User: What is the target, and where does the binder sit?

Expert: It is UPF0598 protein CG30010 from Protostomia, possibly a single domain. Its site spans helices, strands and loops, mixing aromatic and charged side chains. Every structure and binding effect here is computed, not measured.

User: The target sequence is: MILIHRSMRFILTRFASTLSTPYVQGQSPRKNLREYFYFVDHNGMLFLDDARMKNFTSCFKDKEFLIFFFKRIRPNETERYPEFPYISLCGRERNYIRCDDTPLVFTHVKQMADLKNQNGDGEDAFCYGHAGDLMHLPFKPDKLFMSPQTGRVYHPCEERFGSVGLVMSKLAIEISPRFTFEHGDGKPPTKFEWKGKVHDLDNQWYFKYRSRDDVTTANVDI

The starting 64-residue minibinder is: LEEAIRGTERAIRATQAAIEAVKRIKPDGEEDAEDKLDAYQDGQLLLVLLQDLLRYLRYVRDNQ

Predicted structure:
């Protein structure tokens, strides 16, 4: 009765199409090893991978934990759980991470540090991971890339996150009028306006890490 | 059914309070710091399970 619910049937059908190696949260396959399993969605929210409902009520919100967790993210180079491309290594704990797209998702742009906006010279901070303004890197307007296939927007990040960071959909929508499509909608935009300056886009950095038939298809549930 | 909902709501608040208490622990050495991290992650796991239960109970209430 309770175990066979319309919502559960729909959820089970979806997860069955994205098979993963069985696990138990907090499992200890050997002495001095504990394994936890996480999912990062397209909004950059962090969940336990097996949470049935992934929304604002079930995501990790504690900024101290998020900073700790994201600081230790790197590619999963263990021989375990290859379906989890990333890992956050925390002593005896292996926190395996899989993603909708990328483990680093940019949420907003902030004029951080110095606040040098007298003439617009201050470097803006690109904040990520829903830790307020505490996790960030320099915002490079000329490094924005919009995928013509998906409409998703990306920006470079550190190699430990896979060098490509997704821009959260809400932010991508807000900045989308600033793009110029000199070659039509089927091609990447070539210019981006930011704070009164028009930047020529360097679309080449993206193709060092992603191709048209790349891992994006492999990371997206159907 | 309302009693189960209220009981689950109370359990959620108690679990949140326990997680906050775990966060305030000052660990003594690396092993104690790893035990604290385990407790925090296990607390978060319990919270997710309780939130799923509450959502299910409310769905049942609202569809009867």
């Amino acid at each position: 009765m309770i175990l066979i619910h319309r919502s559960m049937r729909f959820i089970l059908t979806r997860f069955a199409s994205t098979l993963s190696t069985p696990y138990v949260q907090g499992q200890s396959p050997r002495k001095n090893l504990r394994e936890y399993f996480y999912f990062v969605d397209h909004n950059g929210m962090l969940f336990l991978d097996d949470a049935r409902m992934k929304n604002f009520t079930s995501c990790f919100k504690d900024k101290e934990f998020l900073i700790f967790f994201f600081k230790r993210i790197r590619p999963n180079e263990t021989e375990r759980y290859p379906e989890f491309p990333y890992i956050s290594l925390c002593g005896r704990e292996r926190n395996y991470i899989r993603c909708d797209d990328t483990p680093l998702v940019f949420t907003h742009v902030k004029q951080m540090a110095d606040l040098k906006n007298q003439n617009g010279d201050g470097e803006d901070a690109f904040c990520y991971g829903h830790a307020g303004d505490l996790m960030h890197l320099p915002f490079k307007p000329d490094k924005l890339f919009m995928s013509p296939q998906t409409g998703r927007v990306y920006h470079p990040c550190e190699e430990r996150f896979g060098s490509v960071g997704l821009v959260m959909s809400k932010l991508a929508i807000e900045i989308s009028p600033r793009f110029t499509f000199e070659h039509g909608d089927g091609k990447p935009p070539t210019k981006f306006e930011w704070k009164g300056k028009v930047h020529d886009l360097d679309n080449q950095w993206y193709f060092k890490y992603r191709s048209r038939d790349d891992v994006t298809t492999a990371n997206v549930d159907i | 059914l309302e009693e189960a909902i209220r009981g689950t709501e109370r359990a959620i608040r108690a679990t949140q309070a326990a997680i906050e208490a775990v966060k305030r622990i000052k660990p003594d050495g690396e092993e104690d710091a790893e035990d604290k991290l385990d407790a925090y992650q296990d607390g978060q796991l319990l919270l997710v399970l309780l939130q799923d239960l509450l959502r299910y109970l409310r769905y049942v209430r609202d569809n009867q």

How do they meet?

Expert: Mainly through the binder's second helix, which holds every position discussed except Lys23, on the first. Mutated residues are always the binder's, and their partners the target's. Each mutant is compared with the working design, initially this sequence, and only improvements carry forward.

User: Arg55 touches Met53, while Tyr56 has no steady partner. How would you classify lysine in place of Arg55 with leucine in place of Tyr56?

Expert: Predicted neutral. Lys55, also long and positive, keeps the Met53 contact.

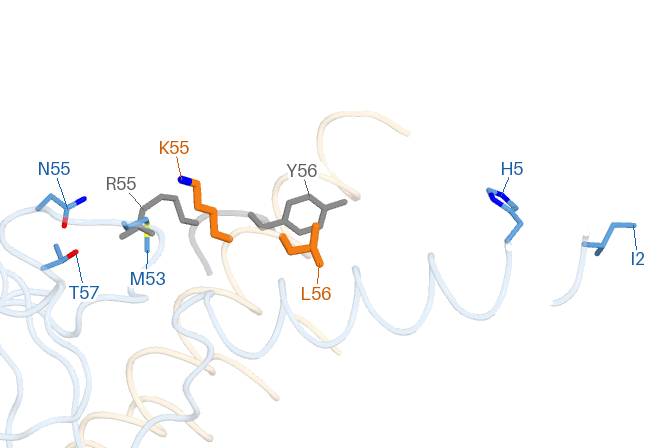
Lys55 and Leu56 near target Met53, Asn55 and Thr57, with old side chains gray, new ones orange and target residues blue. Dashes in these pictures mark polar contacts in a single prediction; the discussion ignores those that don't recur across predictions.

User: Lys23 pairs with Asp62, Leu37 lies against Phe65, Phe68, Cys90 and Glu93, and Tyr59 has no lasting contact. How does asparagine in place of Lys23, with alanines in place of Leu37 and Tyr59, rank?

Expert: The working design is predicted to bind more strongly. No reliable pose emerges, perhaps because both a salt bridge and hydrophobic bulk are removed.

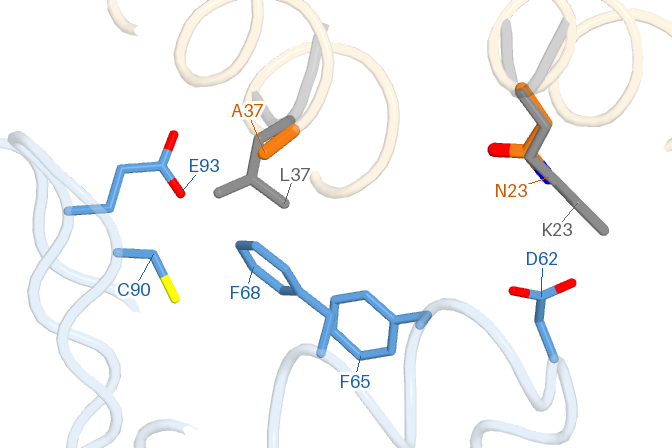
Ala37 and Asn23, overlaid on the earlier pose, near target Asp62, Phe65 and Phe68.

User: Tyr40 touches Phe60 and Phe65; Gln41 touches Tyr36 and hydrogen-bonds to Tyr38 and Asn95. Categorise phenylalanine in place of Tyr40, alanine in place of Gln41 and serine in place of Arg55.

Expert: Affinity-neutral, as modelled. In a shifted pose, Phe40 meets Glu64 and Phe65, Ala41 grazes Phe65 and Glu93, and Ser55 hydrogen-bonds to Thr57. The glutamine's bonds seem dispensable or compensated for.

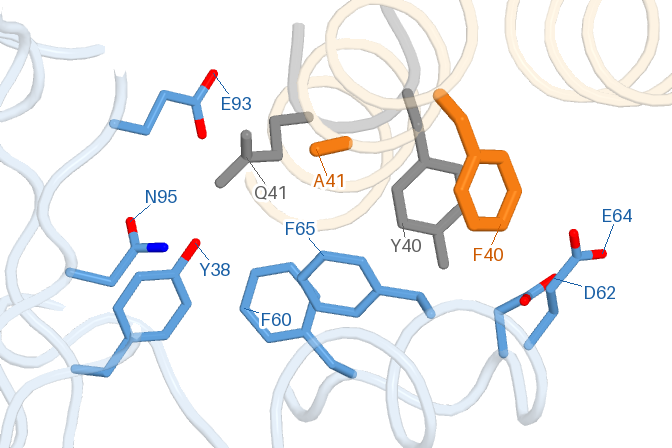
Phe40 and Ala41 near target Tyr38, Glu64, Phe65 and Glu93.

User: Asp42 hydrogen-bonds to Tyr36, and Asn63 has no regular partner. Is phenylalanine in place of Asp42, with glutamate in place of Asn63, favourable?

Expert: Neither favourable nor harmful, by prediction. Phe42 only brushes Tyr36, and Glu63 stays free. The pose shifts, and new bonds, including binder Gln41 to target Glu93, may offset the losses.

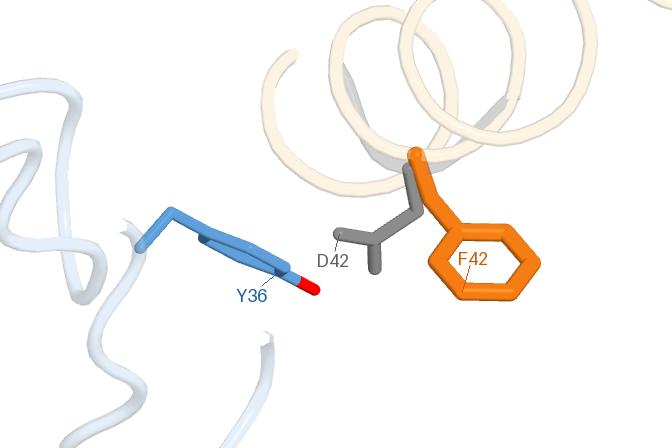
Phenylalanine in place of Asp42 beside target Tyr36, with the old binder overlaid on the new pose.

User: Classify glutamine in place of the unengaged Tyr59.

Expert: Neutral in the predictions, probably because Gln59 finds no steady partner either.

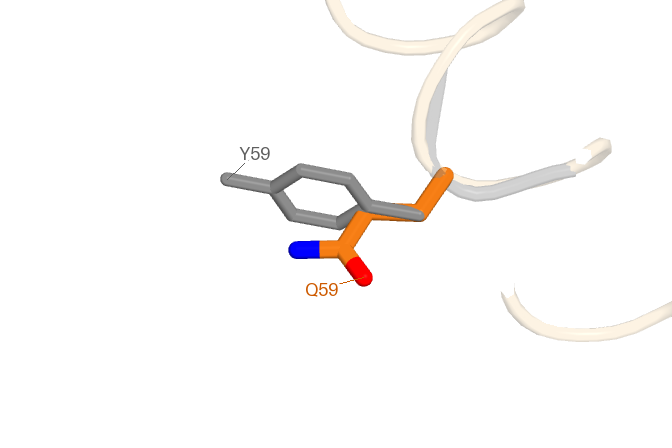
Glutamine in place of Tyr59, with the old binder overlaid and no target residue nearby.

User: Which ranks higher, the working design with its bonds to Tyr38 and Asn95, or phenylalanine in place of Gln41?

Expert: The mutant is predicted stronger and becomes the working design. The pose shifts, and Phe41 nestles against Phe65, Phe68, Cys90 and Glu93. A large ring probably fills this partly aromatic patch better than glutamine or alanine.

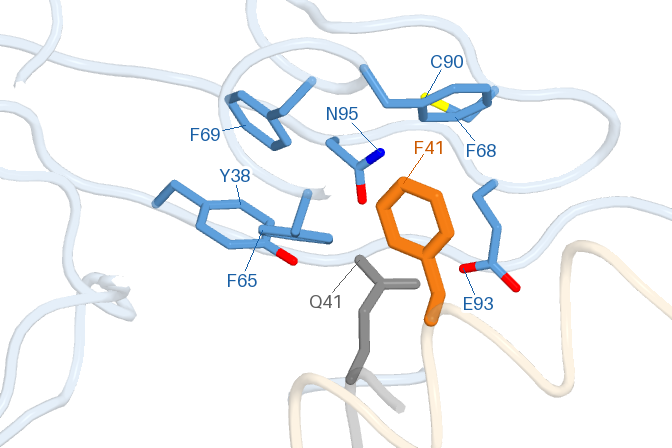
Phenylalanine in place of Gln41 among target Phe65, Phe68, Cys90 and Glu93.

User: Asp38 now touches Arg34 and pairs with Arg92 near Glu93; Gln44 touches Asp62 and Phe65. Categorise glutamate in place of Asp38 with leucine in place of Gln44.

Expert: Sharply affinity-reducing, by prediction, with no dependable pose. The longer acid might crowd Glu93, or leucine might suit charged Asp62 poorly.

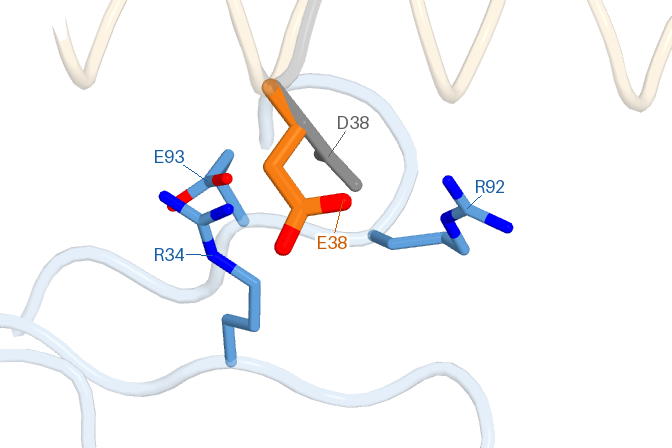
Glutamate in place of Asp38, overlaid on the earlier pose, near target Arg34, Arg92 and Glu93.

User: Asp35 pairs with Arg92, and Tyr40, like Gln44, touches Phe65. Is tyrosine in place of Asp35, with phenylalanines in place of Tyr40 and Gln44, favourable?

Expert: No, it is predicted to be very unfavourable. Tyr35 hardly reaches Arg92, though Phe40 meets Glu64 and Phe65, and Phe44 meets Phe60, Asp62 and Phe65. Lost charge pairing with Arg92 may outweigh the aromatic packing.

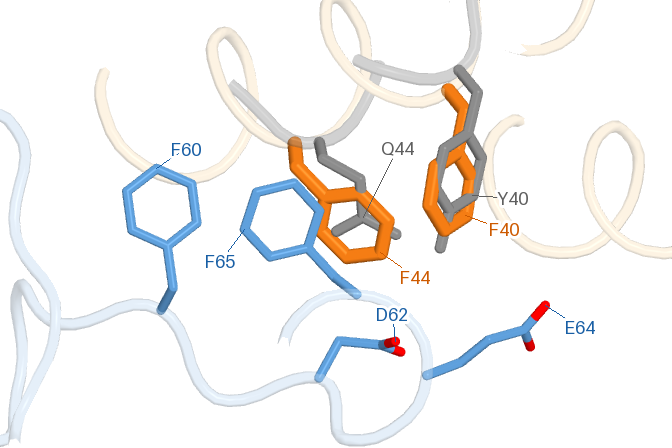
Phe44 and Phe40 near target Phe60, Asp62, Glu64 and Phe65.

User: Lys23 now pairs with Glu64, Leu45 rests on Tyr36, Leu48 and Phe60, and Asp52 grazes Ser58. Classify tyrosines in place of Lys23 and Leu45, with asparagine in place of Asp52.

Expert: Strongly detrimental, as computed. Without a trustworthy pose, a lost salt bridge and crowding at position 45 are only guesses.

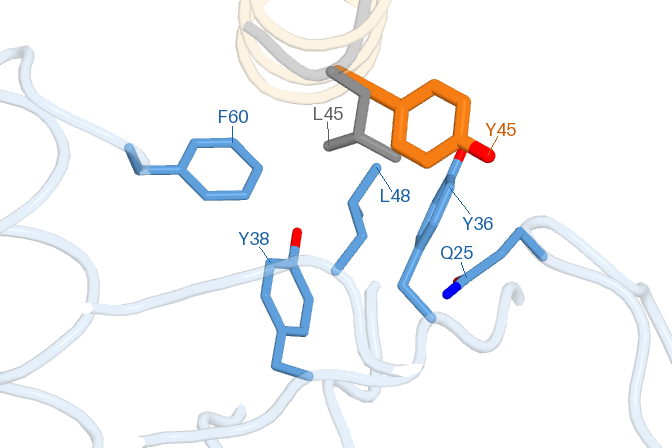
Tyrosine in place of Leu45 near target Tyr36, Leu48 and Phe60.

User: Phe41 occupies its aromatic patch, and Val48 touches Phe60. Rank leucine in place of Phe41, isoleucine in place of Val48 and phenylalanine in place of Asp52.

Expert: The working design is predicted to bind far more strongly, and the mutant cannot be placed reliably. Leucine may underfill the patch, though either larger neighbour along the helix could be responsible.

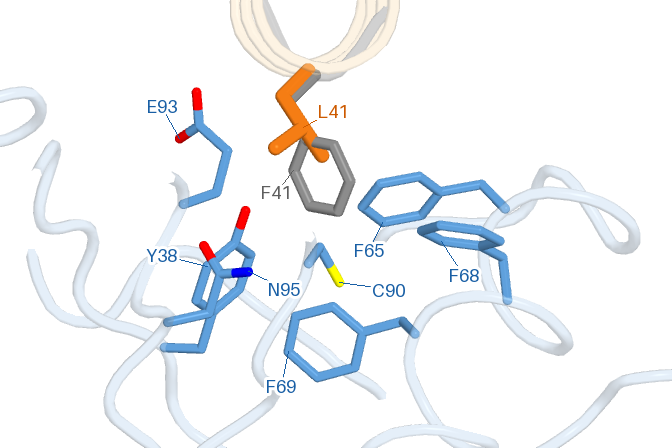
Leucine in place of Phe41, overlaid on the earlier pose, near target Phe65, Phe68 and Cys90.

User: Categorise glutamate in place of Leu45, which rests on Tyr36, Leu48 and Phe60.

Expert: Affinity-reducing, as modelled. The binder adopts a different pose, with Glu45 touching Leu89 and Cys90 and hydrogen-bonding to the Cys90 and Gly91 backbone. An acid probably suits the original spot poorly, with target Glu93 nearby.

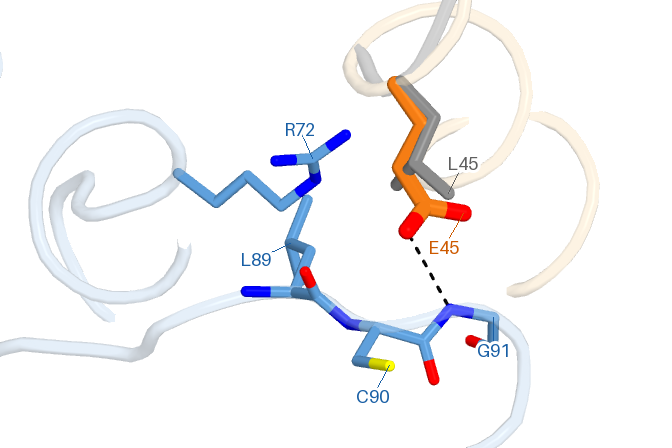
Glutamate in place of Leu45 near target Leu89, Cys90 and Gly91, with the old binder overlaid on the new pose.

User: Glu34 forms a salt bridge with Arg92. Is aspartate in place of Glu34, with arginine in place of that same Leu45, favourable?

Expert: Yes, the predicted gain is large, and both mutations join the working design. Asp34 touches Arg92 without the bridge. Arg45 keeps leucine's packing, hydrogen-bonds to Tyr36 and Tyr38, and pairs with Glu93, despite target Arg34 nearby. Its hydrocarbon stem and positive tip plausibly explain the gain, though neither mutation is tested alone.

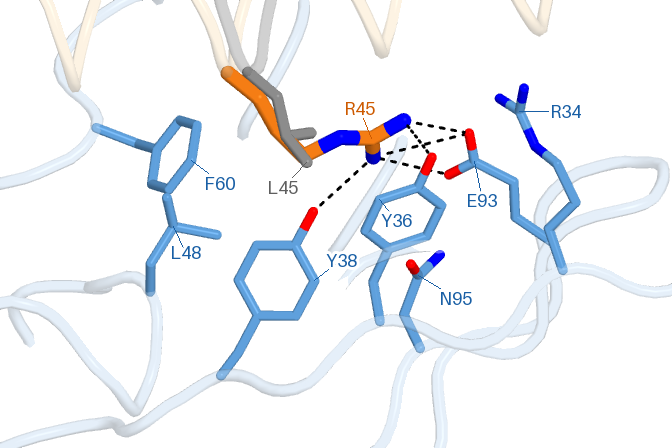
Arginine in place of Leu45 among target Tyr36, Tyr38, Phe60 and Glu93.

User: Arg45 holds that network, and Leu49 touches Leu48. Classify glutamate in place of Arg45 with lysine in place of Leu49.

Expert: Severely detrimental, by prediction, leaving no convincing pose. Reversing the charge probably turns attraction to Glu93 into repulsion.

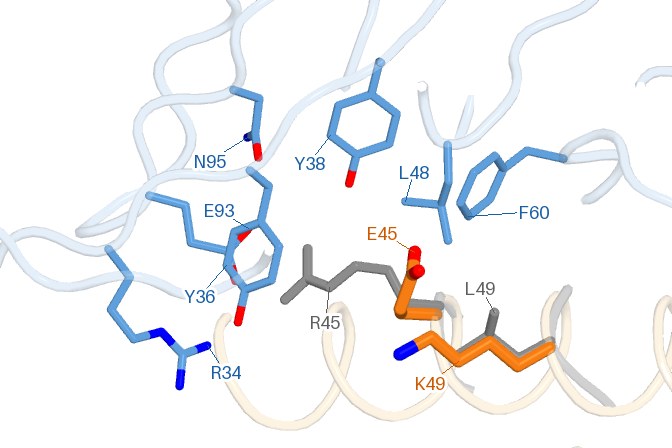
Glu45 and Lys49, overlaid on the earlier pose, near target Tyr36, Leu48 and Glu93.

User: Tyr40 touches Phe65 and bonds to its backbone, Leu49 touches Leu48, and Arg55 touches Met53 and Thr57. Rank phenylalanine in place of Tyr40, arginine in place of Leu49 and serine in place of Arg55.

Expert: The mutant is predicted stronger, so all three carry forward. Phe40 meets Glu64 and Phe65. Arg49 and Ser55 keep the old packing, adding a salt bridge to Asp50 and a hydrogen bond to target Asn55, respectively. These polar links may help, but the credit cannot be divided.

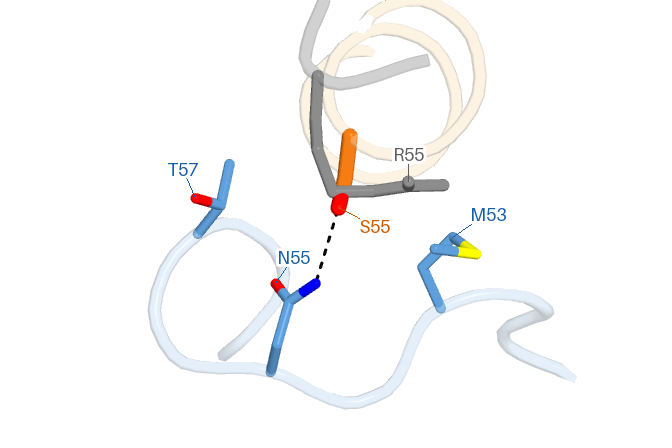
Serine in place of Arg55 near target Met53, Asn55 and Thr57.

User: Asp38 pairs with Arg92, Phe41 fills its patch, and Asp52 touches Ala51 and bonds to the backbone of target Arg52 and Met53. Categorise tyrosine in place of Asp38, with asparagines in place of Phe41 and Asp52.

Expert: Affinity-reducing, as computed. Tyr38 trades the Arg92 salt bridge for a backbone hydrogen bond, Asn41 bonds to Glu93 but loses Phe68 and Cys90, and Asn52 loses target Arg52. The new bonds apparently cannot repay those losses.

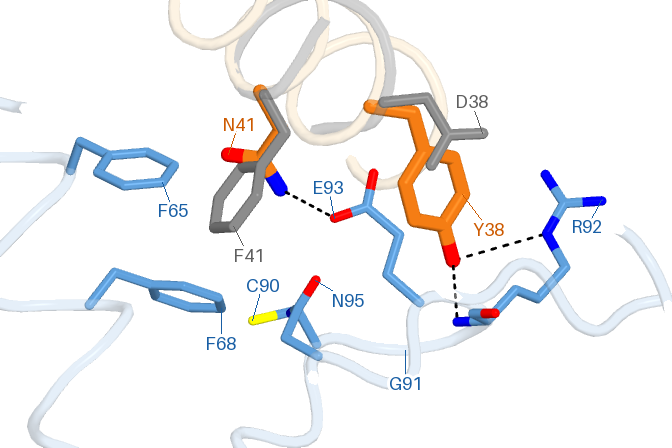
Asn41 and Tyr38 near target Phe65, Phe68, Arg92 and Glu93.

User: Which design is best overall?

Expert: The working design, carrying the new Asp34, Phe40, Phe41, Arg45, Arg49 and Ser55, has a confidently modelled interface and far better predicted binding than the start. Its sequence is: LEEAIRGTERAIRATQAAIEAVKRIKPDGEEDADDKLDAFFDGQRLLVRLQDLLSYLRYVRDNQ

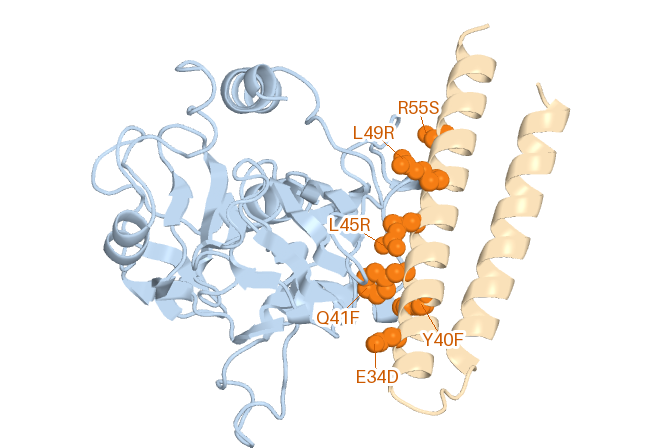
The whole complex, with target pale blue, binder pale orange and changed side chains as orange spheres.

User: What does this target want from a binder?

Expert: The predictions favour phenylalanine at binder position 41, against target Phe65 and Phe68, and arginine at 45, reaching Tyr36, Tyr38 and Glu93. With less direct support, they favour leucine at 37, acids at 35 and 38 facing Arg92, lysine at 23 and glutamine at 44 near Asp62, and arginine at 49, aspartate at 52 and serine at 55 along the target's Asp50 to Asn55 loop.

They disfavour an acid at 45, and combinations that shrink Phe41, make position 44 hydrophobic or remove the acids at 35 or 38. Positions 42, 56, 59 and 63 appear tolerant, at least in the starting design.